# Nanobody replacements against a Deinococcus DUF4279 protein

The target is a DUF4279 domain-containing protein from an unclassified Deinococcus.

Target sequence: MSTLSVKFVASGEFNVKDFTSIAGVSPTRCIEKGERFSNKIPRISEKNRWEYSLPRDSSDIDLDQQVARLTSVFTPNEKAIARFKEECDITYTVLCYFGKSKDSPMPSVFLTSETLSSLSRLRFDIDVDIIEN

Starting nanobody, numbered sequentially: QVQLVESGGGLVQAGGSLRLSCAASGYTNDDYVFGWFRQAPGKEREGVAAMYLSSGTALYADSVKGRFTISRDKGKNTVYLQMDSLKPEDTATYYCAAEKPIYGDDEMLHWGQGTQVTVSS

Structure prediction before any mutation:
């Protein structure tokens, strides 16, 4: 069965609490530079990270709808979010990955112009990967 | 798609050494973290070593520090795990894995098929 995961990541040299304040949204995870991602693997974050994931049914593979839902969380403060990127060494990325089962069709990547417009106003890049399981 | 192929596993006596290789293809920049993982029968898969390609930073599990070294050969697109002073407890299937650091997940996105290491006493 194919799956889709979508999350937002702000990454770079910035104060994570300041970003929380200007975004008006609590992150689902923050990791400061030098902290471990988990105890399972010897990995650290080389940059400060601020993450947000919607509660999700992973079997919902509608990319446009999931990205639109994610961006709508940030839209109320889109000007402040865009300005913050100008003031800090920070990247904004919407990370999307499909988990494709071997027998299912290749997923297609489709985003409406409305969703693309929202990404642009927020200064959010989008990164889509497809991983066959 | 990123593809990873491990080699270099085998049978070795305790105290011996092996070097594992992970040939990697399908990516175009150094914005990846590579890891070596192992899984012994009846145990959970565990992370052994990781290397951030952009910075060259290497990290190790406590159980292998001082005995194992992760390295890369950029020209050959290959990541290595040098395993010295091997113990029977190091017996496992060893996997190479990779992902973009930006994902920050507990599990890597790309995995090799694994290579067996058996350390006899």
């Amino acid at each position: 069965m194919s799956t889709l995961s979508v999350k937002f990541v702000a990454s770079g040299e910035f104060n994570v609490k300041d970003f929380t304040s200007i975004a008006g949204v609590s992150p689902t995870r923050c990791i400061e530079k030098g902290e471990r991602f988990s105890n399972k693997i010897p990995r650290i974050s080389e940059k400060n990270r601020w993450e947000y994931s919607l509660p999700r049914d992973s079997s919902d593979i509608d990319l446009d709808q999931q990205v639109a839902r994610l961006t709508s969380v940030f839209t109320p403060n889109e000007k402040a979010i865009a300005r913050f990127k100008e003031e800090c060494d920070i990247t904004y990325t919407v990370l999307c990955y499909f988990g494709k089962s071997k027998d299912s069709p290749m997923p297609s990547v489709f985003l409406t112009s409305e969703t693309l417009s929202s990404l642009s106003r927020l200064r959010f890049d989008i990164d889509v990967d497809i991983i066959e399981n | 798609q990123v593809q990873l192929v491990e080699s270099g596993g085998g049978l070795v006596q305790a105290g011996g050494s092996l070097r594992l290789s992970c040939a990697a293809s399908g990516y175009t920049n150094d914005d990846y973290v590579f890891g070596w993982f192992r899984q012994a029968p009846g145990k959970e898969r565990e992370g052994v070593a990781a290397m951030y390609l952009s910075s060259g930073t290497a990290l190790y599990a406590d159980s292998v520090k001082g005995r194992f070294t992760i390295s890369r050969d950029k020209g050959k697109n290959t990541v290595y795990l040098q395993m010295d002073s091997l113990k029977p407890e190091d017996t496992a299937t060893y996997y190479c894995a990779a992902e973009k650091p930006i994902y920050g997940d507990d599990e890597m996105l790309h995995w090799g098929q694994g290579t067996q290491v058996t350390v006899s006493s």

All structures and binding outcomes here are computational estimates, and none has been measured.

## 1. Y103K

In the binder's CDR3, Tyr103 rests on target Leu95 and hydrogen-bonds to Asp129, while its backbone bonds to Lys7 and Arg49. With Y103K in place, the binder is predicted to bind about as well, so the starting design remains the reference. Lysine keeps the Leu95 contact and forms a salt bridge with Asp129, probably substituting for tyrosine's hydroxyl.

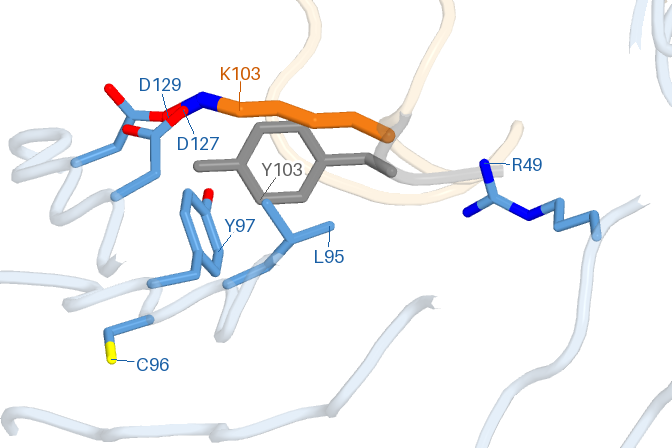
Y103K near target Leu95 and Asp129, with the old side chain gray, the new one orange and target residues blue. Each close-up shows one of several predicted models, with close polar atoms joined by dashes; the text goes by what most predictions agree on, which may be fewer bonds.

## 2. T57N and K100Y

Thr57 in CDR2 grazes target Glu46, and Lys100 in CDR3 forms a salt bridge with target Asp127. Predicted binding deteriorates, and both replacements are dropped. No reliable complex emerges. Losing the positive charge opposite Asp127 is a plausible cause, though the two changes cannot be separated.

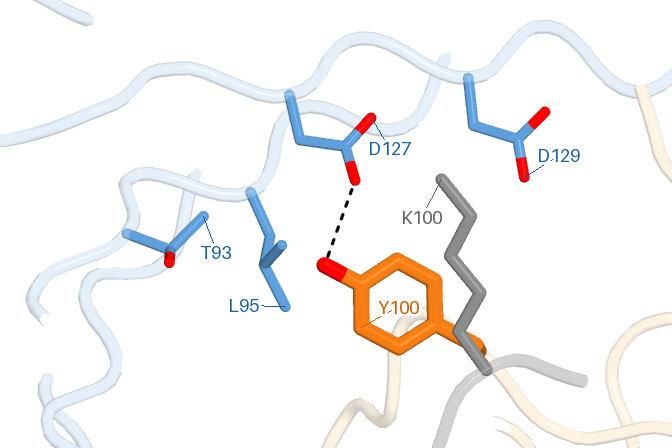
K100Y beside target Leu95, Asp127 and Asp129.

## 3. Y52I, I102L and Y103W

Tyr52 in CDR2 lies against target Glu46 and hydrogen-bonds to the Ile44 backbone. Ile102 sits on target Val9 and Leu95, and Tyr103 reaches Leu95 and Asp129. The modelled variant is seemingly a weaker binder and is set aside. Its placement is uncertain, so no single replacement can be blamed.

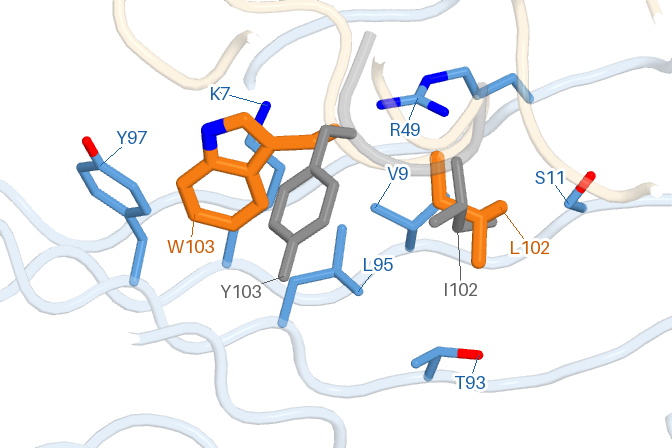
Y103W and I102L among target Val9, Arg49, Leu95 and Tyr97.

## 4. K100R, Y103K and L109S

In CDR3, Lys100 pairs with target Asp127, Tyr103 contacts Leu95 and Asp129, and Leu109 leans on Tyr97. Together the replacements push predicted binding upward, and this variant becomes the reference.

Arg100 bridges both target Asp127 and Asp129, Lys103 lies against Tyr97, and Ser109 hydrogen-bonds to Tyr97 and touches Ile131. Arginine's broad charged group may suit the paired carboxylates, but the gain belongs to the set.

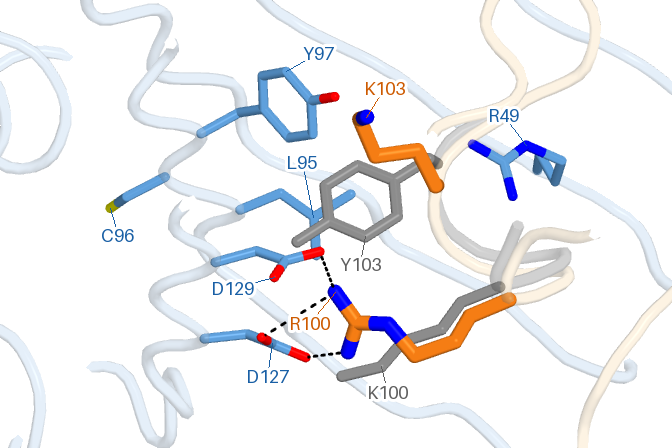
Y103K and K100R near target Tyr97, Asp127 and Asp129.

## 5. I102E

Ile102 covers target Val9 and Leu95, and its backbone bonds to Arg49. With I102E, the binder is expected to bind far worse, and isoleucine stays. The model finds no dependable arrangement, likely because a carboxylate is costly to bury against this hydrophobic patch.

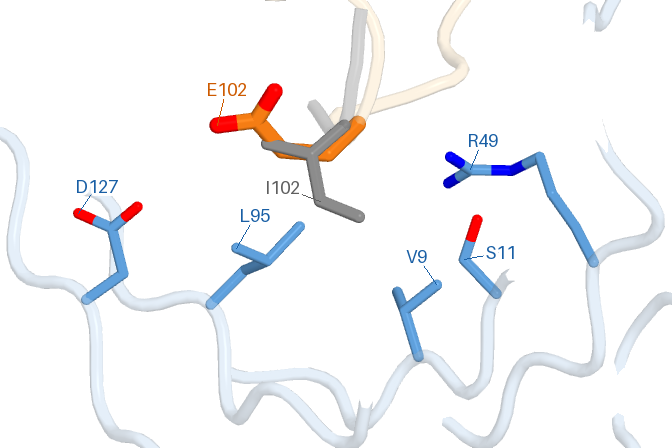
I102E beside target Val9, Arg49 and Leu95.

## 6. S54G, R100K and S109F

Ser54 in CDR2 has no lasting target contact, Arg100 bridges target Asp127 and Asp129, and Ser109 contacts Tyr97 and Ile131. Computed binding declines, leaving the reference unchanged. Gly54 makes no stable contact either, Lys100 only brushes Asp127, and Phe109 only brushes target Arg43. Lys103 picks up Asp129, which apparently does not offset the losses.

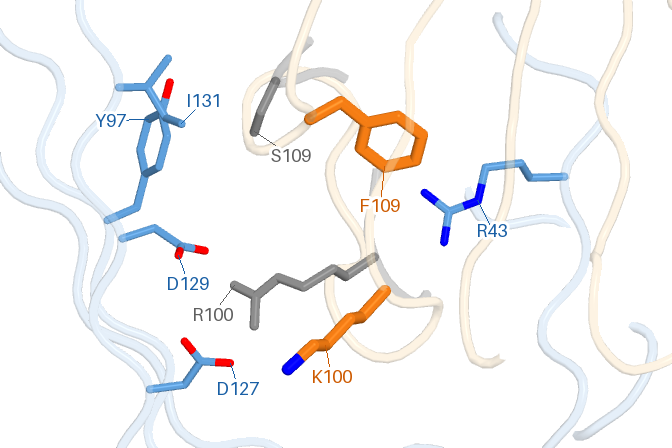
R100K and S109F with target Arg43, Tyr97, Asp127 and Asp129.

## 7. E107D

Glu107 in CDR3 makes no consistent contact with the target. In the model, the variant seems about equal as a binder and is not adopted. Asp107 is similarly unengaged, although neighbouring Asp106 now touches target Lys40. Shortening a free side chain while keeping its charge probably changes little here.

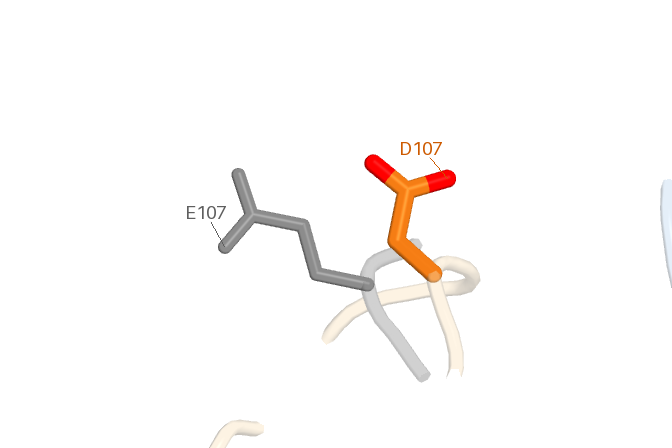
E107D, with no target residue close enough to be drawn.

## 8. D106E

Asp106 in CDR3 touches and hydrogen-bonds to target Ser38. D106E leaves predicted binding roughly where it was, and the reference stands. Glutamate makes the same contacts, suggesting that this target loop accommodates either length. Binder Asp105 also gains a salt bridge with target Lys7, without evident benefit.

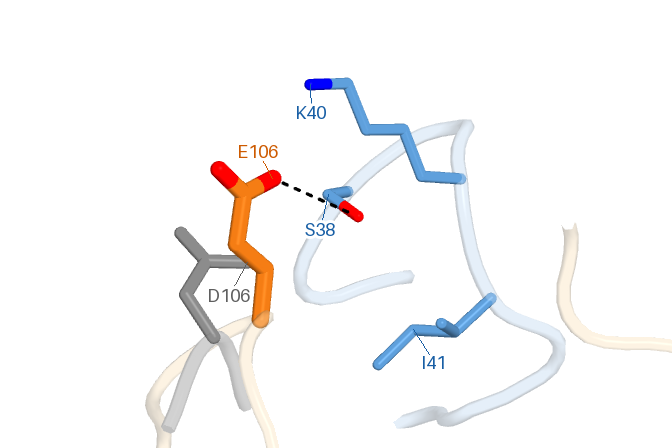
D106E next to target Ser38, Lys40 and Ile41.

## 9. K103F

Lys103 lies along target Tyr97, its backbone bonded to Lys7. With K103F, the binder is predicted to bind much worse, so lysine is retained. No trustworthy complex is obtained. Tyrosine was tolerated earlier, so the ring alone is an unlikely explanation. The position may need a polar tip near target Asp129.

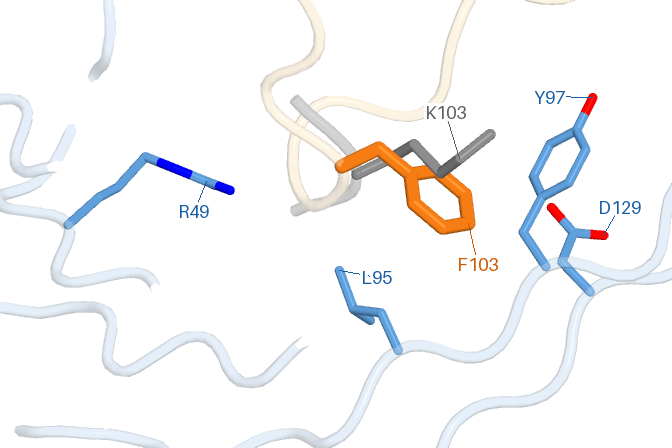
K103F among target Arg49, Leu95, Tyr97 and Asp129.

## 10. V33I, L59F and R100V

Val33 in CDR1 touches target Arg43, Leu59 in CDR2 rests on Pro42 and Arg43, and Arg100 pairs with Asp127 and Asp129. Predicted binding deteriorates sharply, and the set is discarded. The binder has no convincing placement. Lost charge at 100 or crowding around Arg43 could each contribute.

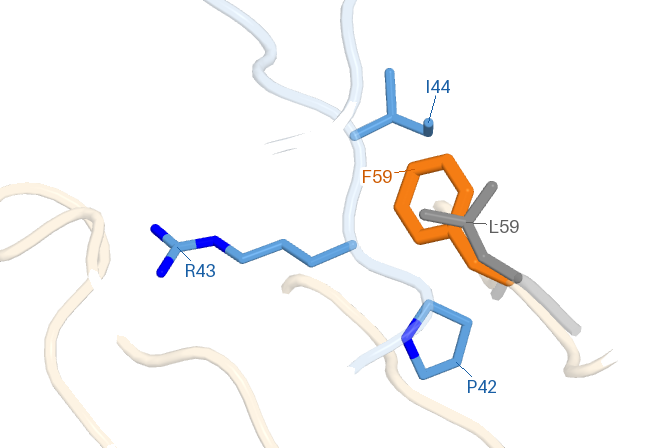
L59F against target Pro42, Arg43 and Ile44.

## 11. Y52S

Tyr52 contacts target Glu46 and hydrogen-bonds to the backbone of Ile44. The modelled variant appears to be a stronger binder and becomes the reference. Ser52 scarcely reaches Glu46, but binder Ala50 and Asp106 gain contact with target Ile41. Removing the bulky ring may let this target loop settle more closely against the nanobody.

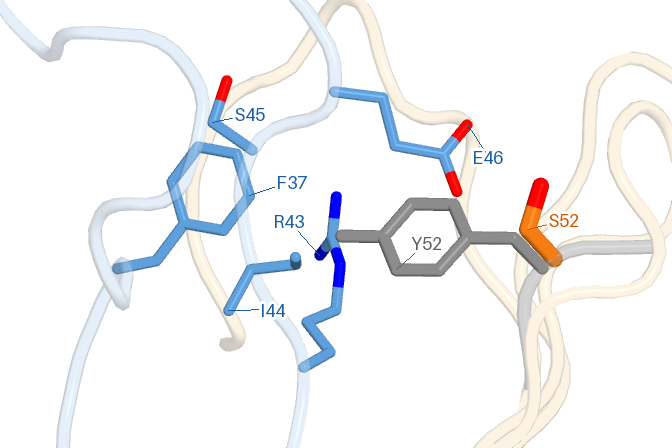
Y52S beside target Arg43, Ile44 and Glu46.

## 12. T57I, L59M and S109P

Thr57 now hydrogen-bonds to target Glu46, Leu59 spans Pro42, Arg43 and Ile44, and Ser109 contacts Tyr97 and Ile131. The replacements drive computed binding steeply downward and are not kept.

Ile57 and Pro109 still touch the target but lack the hydroxyls that bonded to Glu46 and Tyr97. Met59 misses Arg43, and binder Gly104 and Asp105 lose backbone bonds to target Arg29 and Arg43. These losses probably outweigh new polar contacts from Ser52 and Lys103.

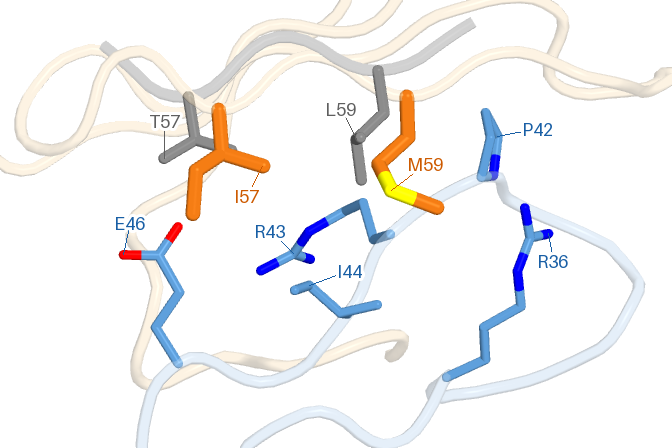
L59M and T57I near target Pro42, Arg43, Ile44 and Glu46.

## 13. S55D, L59N and I102F

Ser55 in CDR2 hydrogen-bonds to target Glu46, Leu59 covers Pro42 through Ile44, and Ile102 touches Val9 and Thr93. With these replacements, the binder is expected to bind far worse, and the reference holds. The complex cannot be modelled with confidence. Repulsion between Asp55 and Glu46, poorer packing at 59 and excess bulk at 102 are all possible causes.

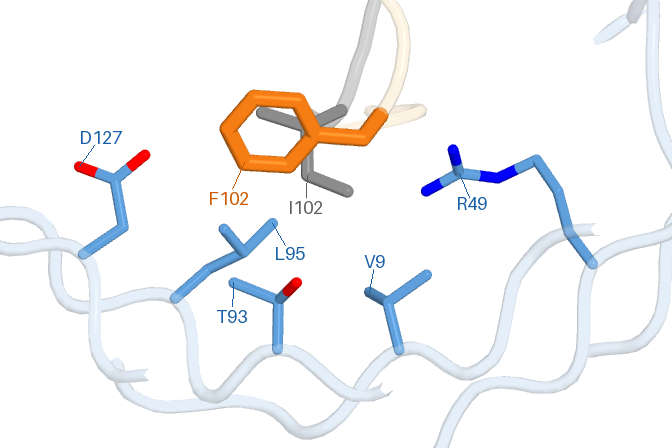
I102F near target Val9, Thr93 and Leu95.

## 14. R100N

Arg100 forms salt bridges with target Asp127 and Asp129. Predicted binding falls substantially after R100N, so arginine stays. No reliable structure results. Asparagine is short and neutral, and this isolated change suggests that the acidic site needs a long, positive side chain, consistent with the tyrosine and valine variants.

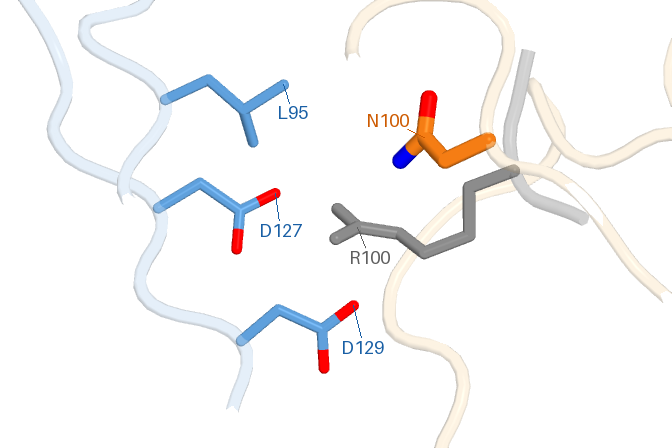
R100N facing target Leu95, Asp127 and Asp129.

## 15. P101I and E107D

In CDR3, the Pro101 backbone bonds to target Arg49, and Glu107 grazes Lys40. The variant is modelled as a stronger binder and becomes the reference. Ile101 hardly contacts Arg49, while Asp107 forms a salt bridge with Lys40 and binder Met108 meets target Ile41. E107D alone made little difference in an earlier background, so the gain may reflect a joint adjustment of the loop.

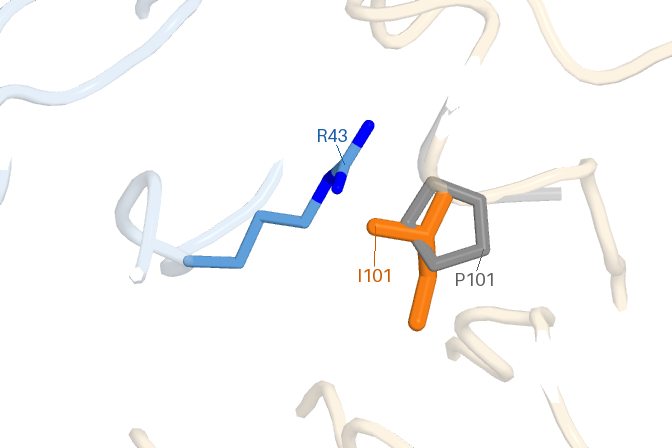
P101I near target Arg43.

## 16. T28I, T57R and D107E

Thr28 in CDR1 has no persistent target contact, Thr57 hydrogen-bonds to target Glu46, and Asp107 pairs with Lys40. The replacements move predicted binding downward and are dropped.

Ile28 remains unengaged, and Arg57 gains a salt bridge with Glu46 and contact with Ile44. However, Glu107 loses Lys40, binder Ile102 and Met108 lose target Leu95 and Ile41, and binder Glu99 approaches the like-charged target Asp129. One new salt bridge apparently cannot compensate.

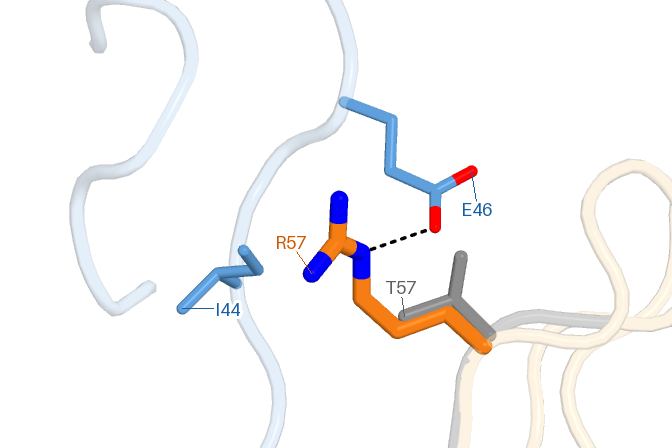
T57R beside target Ile44 and Glu46.

## What the predictions favor

The best design comes from trial 15 and carries Y52S, K100R, P101I, Y103K, E107D and L109S. Its interface is modelled confidently, and it is predicted to bind far better than the start.

Final sequence: QVQLVESGGGLVQAGGSLRLSCAASGYTNDDYVFGWFRQAPGKEREGVAAMSLSSGTALYADSVKGRFTISRDKGKNTVYLQMDSLKPEDTATYYCAAERIIKGDDDMSHWGQGTQVTVSS

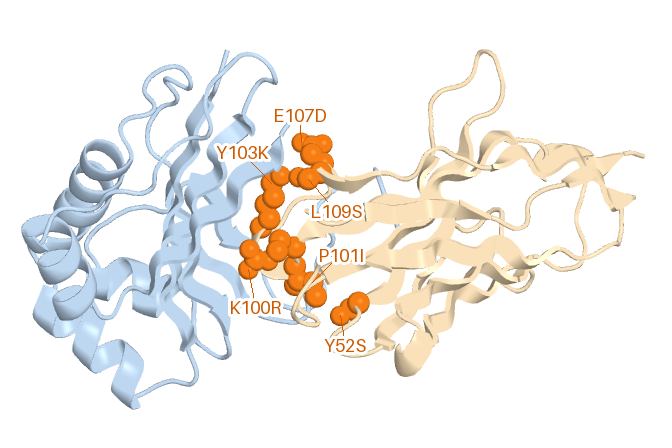
The final complex, with the target pale blue, the binder pale orange and side chains that differ from the start as orange spheres.

Against the target's strands, the predictions favor three CDR3 features: a long positive side chain at 100, opposite Asp127 and Asp129; isoleucine at 102, on Val9 and Leu95; and a polar-tipped residue at 103, such as lysine along Tyr97. Backbone bonds from binder positions 102 to 105 reach target Arg49, Lys7, Arg29 and Arg43.

Along the target loop from Ser38 to Glu46, they favor acidic binder residues at 106 and 107, near Lys40 and Arg43, and hydroxyls at 55 and 57 for Glu46. Binder Val33, Phe37, Ala50, Leu59 and Met108 provide hydrophobic packing against target Ile41 through Ile44, and a small serine is preferred to tyrosine at 52.

The clearest things to avoid are a neutral residue at 100, an acid at 102 and phenylalanine at 103. Replacements at 57 and 59 also fare poorly in the predictions, though they are only tested alongside other changes.